Designing a minibinder for an Acinetobacter SinR family protein

The binder covers a mixed surface on its target, a SinR family protein from Acinetobacter: a helix bearing charged and hydrophobic side chains, the loop that follows it, and a stretch near the C-terminus. The binder itself is a helical protein of 85 residues.

Target sequence: MAVYSITYDLIKTKDYEKLFKGIELISGGNWARPTASQWLISSTKTSAQVRDYLLGCIDTDDKLFVVEIKPDTWASWNISKNVESWFLKPSI

Starting binder: MSDDFDWSALDNLETIRDFMDAAQALQQAGVAEFGKDALSIIAFGGPDSPEAAEYRRRLSEAKSLDDIDALFDFLMSAYRRRRAQ

Computed backbone of the complex, before any changes:
Amino acid sequence: MAVYSITYDLIKTKDYEKLFKGIELISGGNWARPTASQWLISSTKTSAQVRDYLLGCIDTDDKLFVVEIKPDTWASWNISKNVESWFLKPSI
Amino acid sequence: MSDDFDWSALDNLETIRDFMDAAQALQQAGVAEFGKDALSIIAFGGPDSPEAAEYRRRLSEAKSLDDIDALFDFLMSAYRRRRAQ
């Protein structure tokens, strides 16, 4: 079980509803949003599998980056403690 | 002194984007830890209602985007009923 950060460009005129549906499905609702264009999820899938699934949820001109987050390797500023504590409670 | 959440932010939600932005605000305010709990507060008034339990059960069983479409319709219908009286 791993924690992933999913980042995309936030384009104000685009509709991201399919991407949101995809994230809800693949995370089982176990997600947090540190910023408007970044989602954190817990998953048993690999980063490549998460990316491949979400490719079906975006347009061809969108950008998508999926990276595994490890304990003790991240830092943040002006992020609520509840989002930070989500990092400490990975779901299995 | 204490950081109070502006509950009026939940008053005029029309789209899934609005719901997801409101869920983010609840998480940032420390009201909810998981996205599904934030959505339950928005749509059902809290994570302990029968509707919230049904949402979580159906989400755990979901296998396709069509399943999520139905779940988001369920959320939005419940939200609108509560607002419309």

Every structure and binding outcome here comes from computation, not experiment. Each trial makes changes to the template, meaning the best binder so far.

What happens with arginine in place of Met20 and alanine in place of Gly35? Predicted affinity is much lower. In the template, Met20 of the first helix rests against target Phe20, Trp31 and Trp39, while Gly35 of the second forms backbone hydrogen bonds with target Gly29 and Trp31. The variant cannot be placed reliably. A charge among the aromatic rings or a methyl group beside the loop could be responsible.

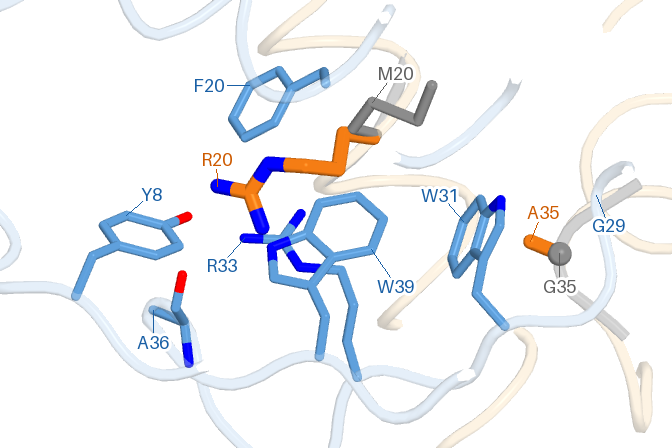
Arginine in place of Met20 and alanine in place of Gly35, laid onto the template's pose near target Phe20, Trp31 and Trp39, with old side chains gray, new ones orange and target residues blue. Each close-up shows one of several predicted models, with close polar atoms joined by dashes; the text counts only contacts that most of the models share.

How does the binder fare with phenylalanine in place of Leu39 and valine in place of Phe72? It comes out behind in the prediction. Position 39 keeps target Trp31 and adds Phe20, but binder Met20 and Ala23 lose their contact with that tryptophan, suggesting that the new ring displaces them. In the fourth helix, the smaller Val72 keeps target Lys21 but no longer reaches Glu24.

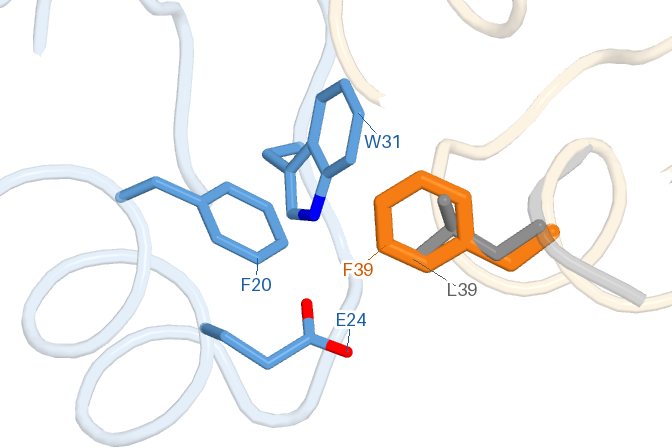
Phenylalanine in place of Leu39, beside target Phe20, Glu24 and Trp31.

What follows from tyrosine in place of Gly30 and tryptophan in place of Leu65? Predicted affinity decreases sharply. The backbone of Gly30, in a binder loop, had bonded to target Asn82, and binder Leu65 had lain against target Lys18 and Lys21. No dependable arrangement emerges for the variant, perhaps because one or both rings are too bulky.

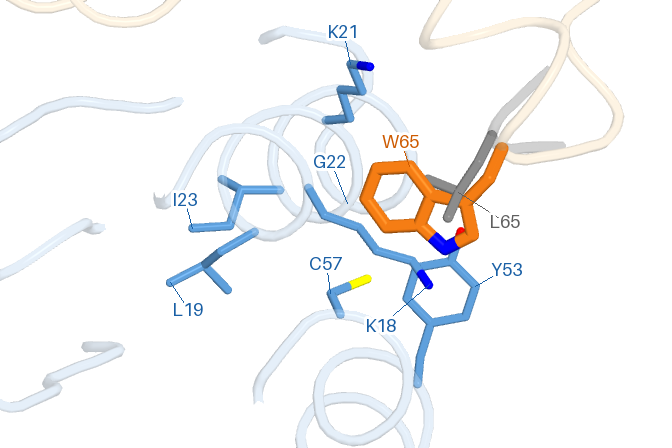
Tryptophan in place of Leu65, laid onto the template's pose near target Lys18, Lys21 and Tyr53.

Do alanine in place of Ile16 and phenylalanine in place of Gln27 help or hurt? They are expected to hurt. Both lie in the first helix. Alanine keeps contact with target Glu17 but loses Phe20. The new ring at 27 touches target Ala32 and Asn82, but cannot make glutamine's hydrogen bonds to the backbone of target Trp31 and Arg33. Either loss could matter.

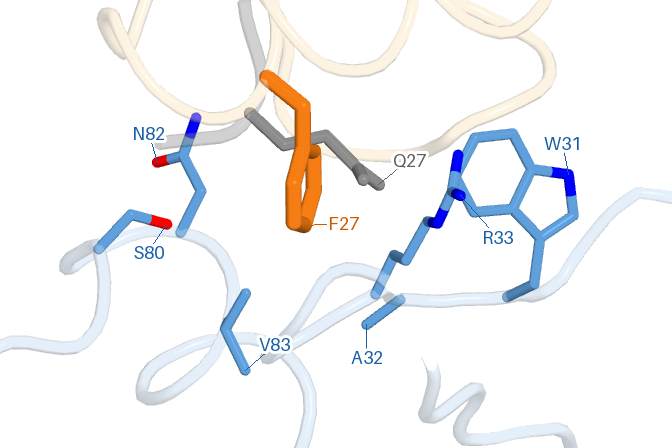
Phenylalanine in place of Gln27, with target Trp31, Ala32, Arg33 and Asn82.

What about alanine in place of Asp21 and lysine in place of Leu59? This pair falls far behind in the prediction. Binder Asp21 had formed a salt bridge with target Arg33, and Leu59, in the third helix, had covered target Glu24 and Gly28. The variant's position is uncertain, so blaming the lost charge pair or the lost hydrophobic cover is only an inference.

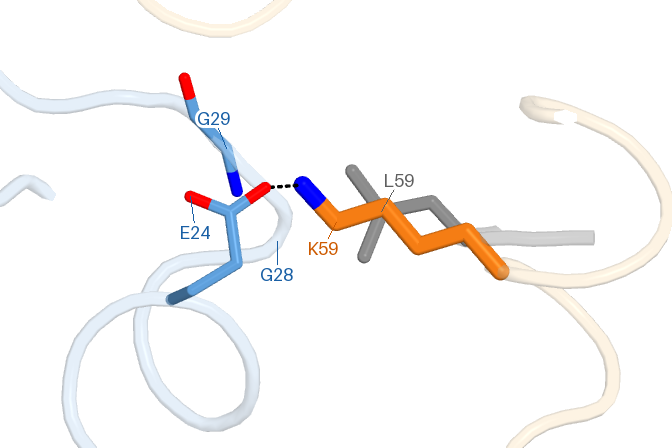
Lysine in place of Leu59, near target Glu24, Gly28 and Gly29.

What if arginine in place of Met20 comes with tryptophan in place of Tyr55 and valine in place of Phe72? Predicted affinity drops steeply, and no trustworthy complex results. The changes remove methionine from its aromatic patch, tyrosine's hydrogen bond to target Glu24, and a ring lying on target Lys21 and Glu24. Both trials with binder Arg20 fare badly, though neither isolates it.

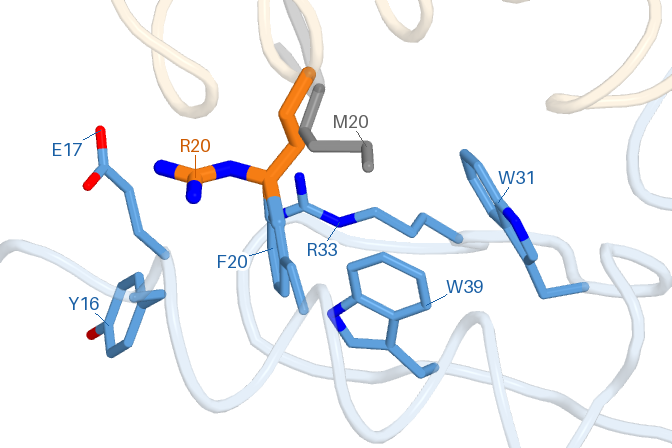
Arginine in place of Met20, with target Phe20, Trp31, Arg33 and Trp39.

How do valine in place of Met20, glutamine in place of Asp21 and glutamine in place of Leu59 compare with the template? Their predicted affinity is far lower, with no settled binding position. Short, branched valine may not reach the target rings that methionine touches. The glutamines, meanwhile, remove the charge facing target Arg33 and put a polar group where leucine met target Glu24 and Gly28.

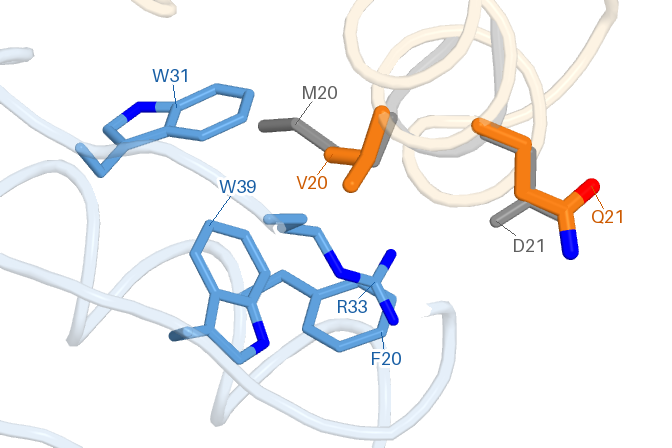
Valine in place of Met20 and glutamine in place of Asp21, near target Phe20, Trp31, Arg33 and Trp39.

What comes of methionine in place of Lys36 and arginine in place of Ala53? Predicted affinity increases, and this design becomes the template. Met36, in the second helix, keeps lysine's packing and backbone hydrogen bond with target Gly29, while Arg53, in the third, has no lasting target contact. Elsewhere, binder Ile16 gains target Lys21, binder Glu33 bonds to target Ser85, and binder Phe34 reaches target Ile92. An uncharged side chain may suit the target loop better, but the two changes cannot be separated.

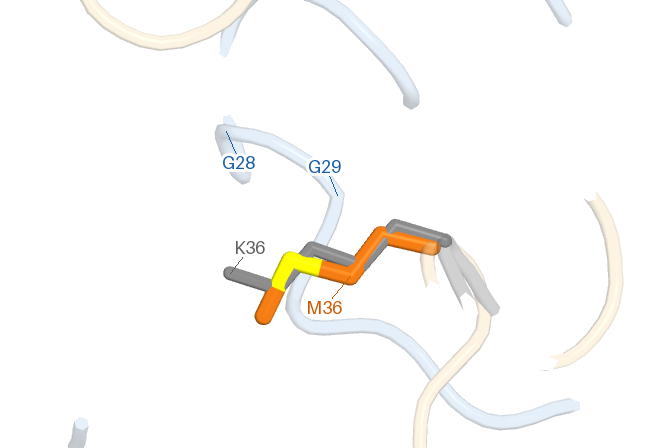
Methionine in place of Lys36, beside target Gly28 and Gly29.

Where do glutamine in place of Glu33 and proline in place of Gly35 leave the design? It comes out behind in the prediction. Binder Glu33 had bonded to target Ser85 and Trp86 and paired with Lys89, whereas glutamine only grazes that region. Proline touches target Trp31 but loses the backbone hydrogen bond to it, plausibly because proline has no amide hydrogen. Binder Gln27 also loses its bond to that residue.

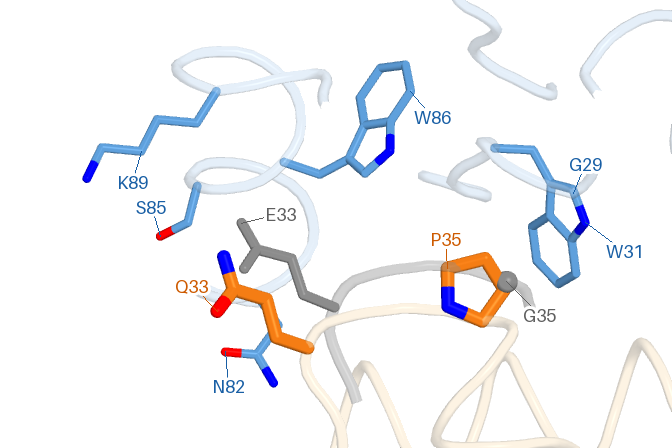
Glutamine in place of Glu33 and proline in place of Gly35, with target Trp31, Ser85, Trp86 and Lys89.

What is the effect of valine in place of Ala62 and asparagine in place of Lys63? Predicted affinity is lower. These binder loop positions only brush target Leu25, before and after, and binder Arg17 gains a backbone hydrogen bond to target Glu17. The contacts do not explain the result.

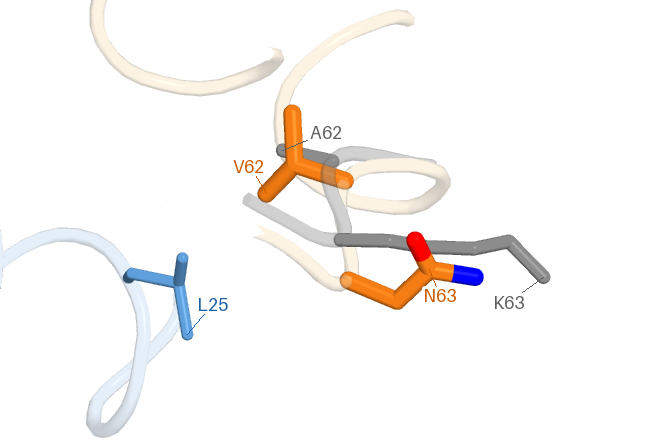
Valine in place of Ala62 and asparagine in place of Lys63, near target Leu25.

What do phenylalanine in place of Ile16 and phenylalanine in place of Tyr55 do? Predicted affinity is about the same, and the template stays. The ring at 16 keeps target Lys21 and trades packing on Glu17 for Phe20 and Glu24. Position 55 loses its hydroxyl and with it the hydrogen bond to target Glu24. Gain and loss may cancel, or both may be minor.

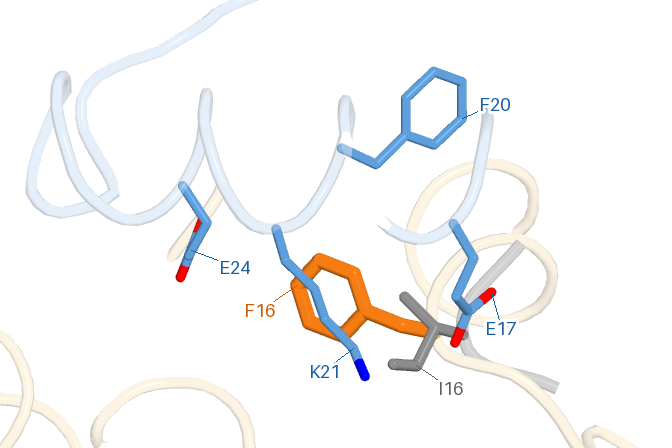
Phenylalanine in place of Ile16, with target Glu17, Phe20, Lys21 and Glu24.

How does the design respond to histidine in place of Arg17 and valine in place of Gly35? The pair is expected to hurt greatly. Binder Arg17 had leaned on target Tyr16, and binder Gly35 had bonded to the backbone of target Trp31. The variant has no reliable placement. Branched valine may keep the two backbones apart, although histidine could contribute too.

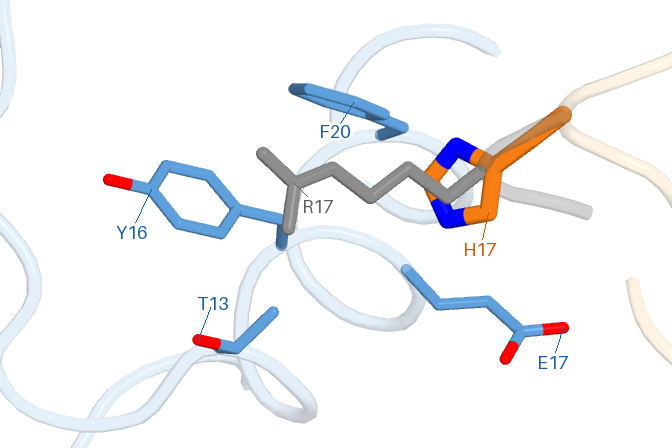
Histidine in place of Arg17, near target Tyr16, Glu17 and Phe20.

What happens with valine in place of Ile16 and methionine in place of Glu33? The design comes out ahead in the prediction, and both changes enter the template. Valine preserves isoleucine's contacts with target Glu17 and Lys21, and binder Arg17 gains a backbone hydrogen bond to that glutamate. Methionine gives up the hydrogen bonds at 33 and the salt bridge to target Lys89, and only skims target Trp31 and Trp86. With other contacts to Trp31 also lost, the interface offers no clear explanation.

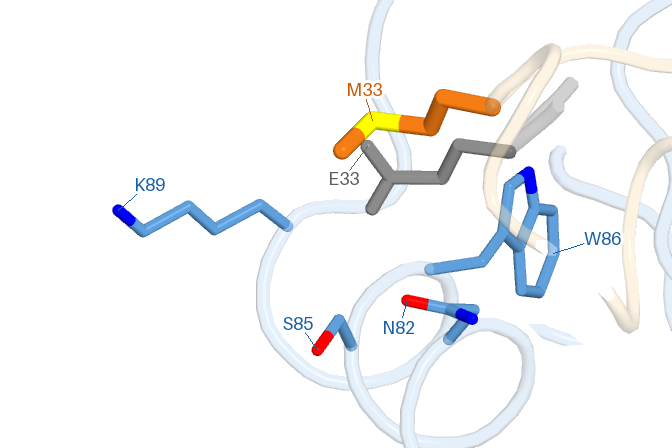
Methionine in place of Glu33, with target Asn82, Ser85, Trp86 and Lys89.

What results from aspartate in place of Val16, serine in place of Phe34 and alanine in place of Pro50? Predicted affinity decreases. Aspartate forms a salt bridge with target Lys21 but sits close to the like charge of Glu17, which may offset it. Serine, in the binder loop, loses the ring's packing against target Trp86 and Ile92. Position 50 makes no persistent target contact in either form.

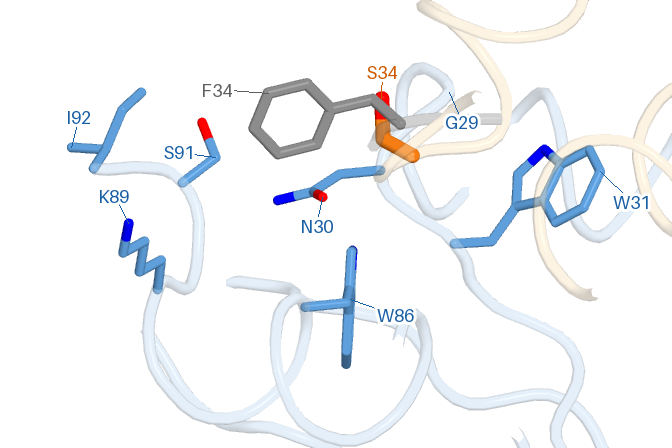
Serine in place of Phe34, near target Trp31, Trp86 and Ile92.

How about leucine in place of Phe34 and isoleucine in place of Gly35? Predicted affinity is much lower, and the complex cannot be modelled with confidence. Leucine keeps hydrophobic character where the ring met target Trp86 and Ile92, but isoleucine adds bulk where glycine bonded to the backbone of target Gly29. Alanine, proline, valine and isoleucine at 35 have all accompanied losses, suggesting that this close approach suits glycine, though none is tested alone.

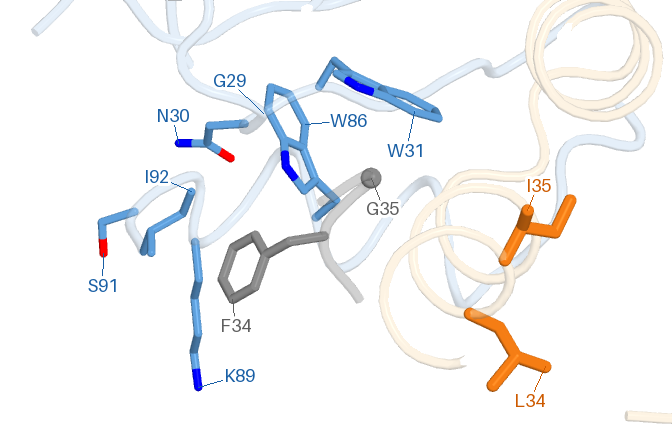
Leucine in place of Phe34 and isoleucine in place of Gly35, laid onto the template's pose near target Gly29, Trp31, Trp86 and Ile92.

What follows from glutamate in place of Asp21, asparagine in place of Phe34 and glycine in place of Asp48? Predicted affinity is higher, and all three changes pass into the template. Asparagine loses target Trp86 but keeps Ile92 and adds a hydrogen bond to the backbone of Ser91. Glutamate hardly reaches target Arg33, so the old salt bridge appears dispensable, and loop position 48 has no steady partner before or after. Binder Gln28 exchanges bonds to target Ser80 and Asn82 for bonds to the backbone of Arg33 and Pro34. The new hydrogen bonds may account for the gain, but no single change can claim it.

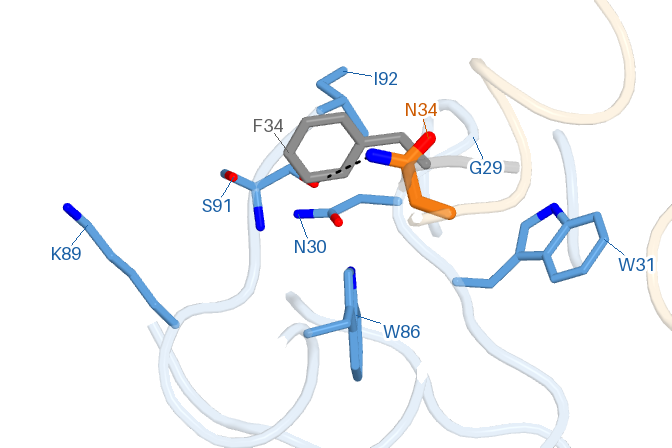
Asparagine in place of Phe34, with target Trp86, Ser91 and Ile92.

Where do methionine in place of Gln27, alanine in place of Tyr55 and proline in place of Asp69 lead? The variant lands far behind in the prediction, with no convincing fit to the target. The old side chains had supplied, respectively, hydrogen bonds to the backbone of target Trp31 and Arg33, a hydrogen bond to target Glu24, and a salt bridge with target Lys21. The replacements cannot reproduce these, and proline may also distort the fourth helix.

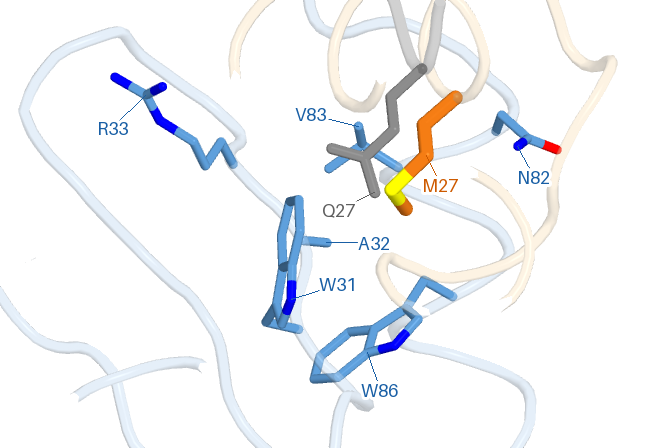
Methionine in place of Gln27, near target Trp31, Ala32, Arg33 and Trp86.

What if methionine in place of Gln27 comes with asparagine in place of Tyr55 and phenylalanine in place of Leu65? Predicted affinity decreases greatly. Methionine lies against target Trp31 and Ala32 but lacks glutamine's bonds to that loop's backbone. Asparagine falls short of target Glu24, and phenylalanine keeps target Cys57 while trading Lys18 for Gly22 and Tyr53. Binder Arg17 and Met20 lose contacts too. The added packing seems not to repay the lost polar contacts.

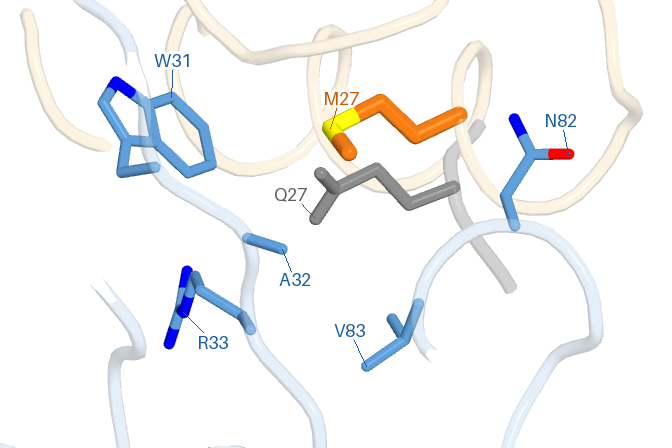
Methionine in place of Gln27, with target Trp31, Ala32, Arg33 and Asn82.

The best design overall is the template carrying Val16, Glu21, Met33, Asn34, Met36, Gly48 and Arg53. Its predicted affinity is far higher than that of the starting binder, and its interface is modelled with confidence.

Final binder: MSDDFDWSALDNLETVRDFMEAAQALQQAGVAMNGMDALSIIAFGGPGSPEAREYRRRLSEAKSLDDIDALFDFLMSAYRRRRAQ

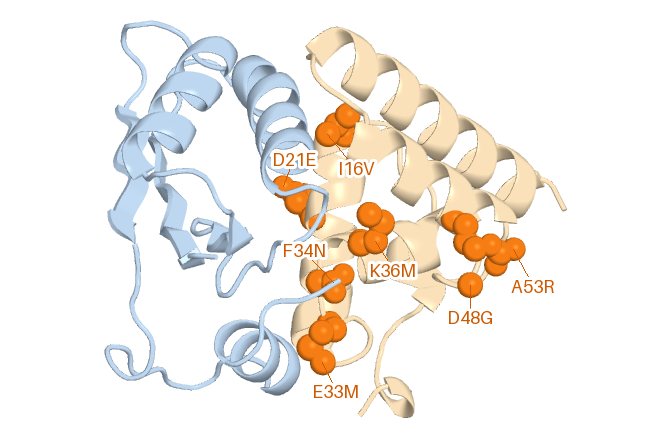
The whole final complex, with the target pale blue, the binder pale orange and side chains that differ from the start as orange spheres.

What, then, does this target want? Because the changes come in groups, the lessons for single positions are inferences. At the centre, the predictions favor a long, flexible hydrophobic side chain, binder Met20, against target Phe20, Trp31 and Trp39. Along the target loop they favor hydrogen bonds to its backbone, supplied by binder Gln27, its neighbors Gln24 and Gln28, and the main chain of binder Gly35 and Met36.

Against the target helix bearing Glu17, Lys21 and Glu24, the predictions favor a hydrophobic residue larger than alanine at binder position 16, an aromatic ring of tyrosine's size at 55, and keeping binder Leu59, Leu65, Asp69 and Phe72. Near the target's C-terminus, the favored design sets Met33 against target Trp86 and Asn34 against target Ser91 and Ile92, and it needs no salt bridge from binder position 21 or 33. The predictions argue against arginine or valine at 20, a hydrophobic replacement at 27, a negative charge at 16, and giving up the glycine at 35.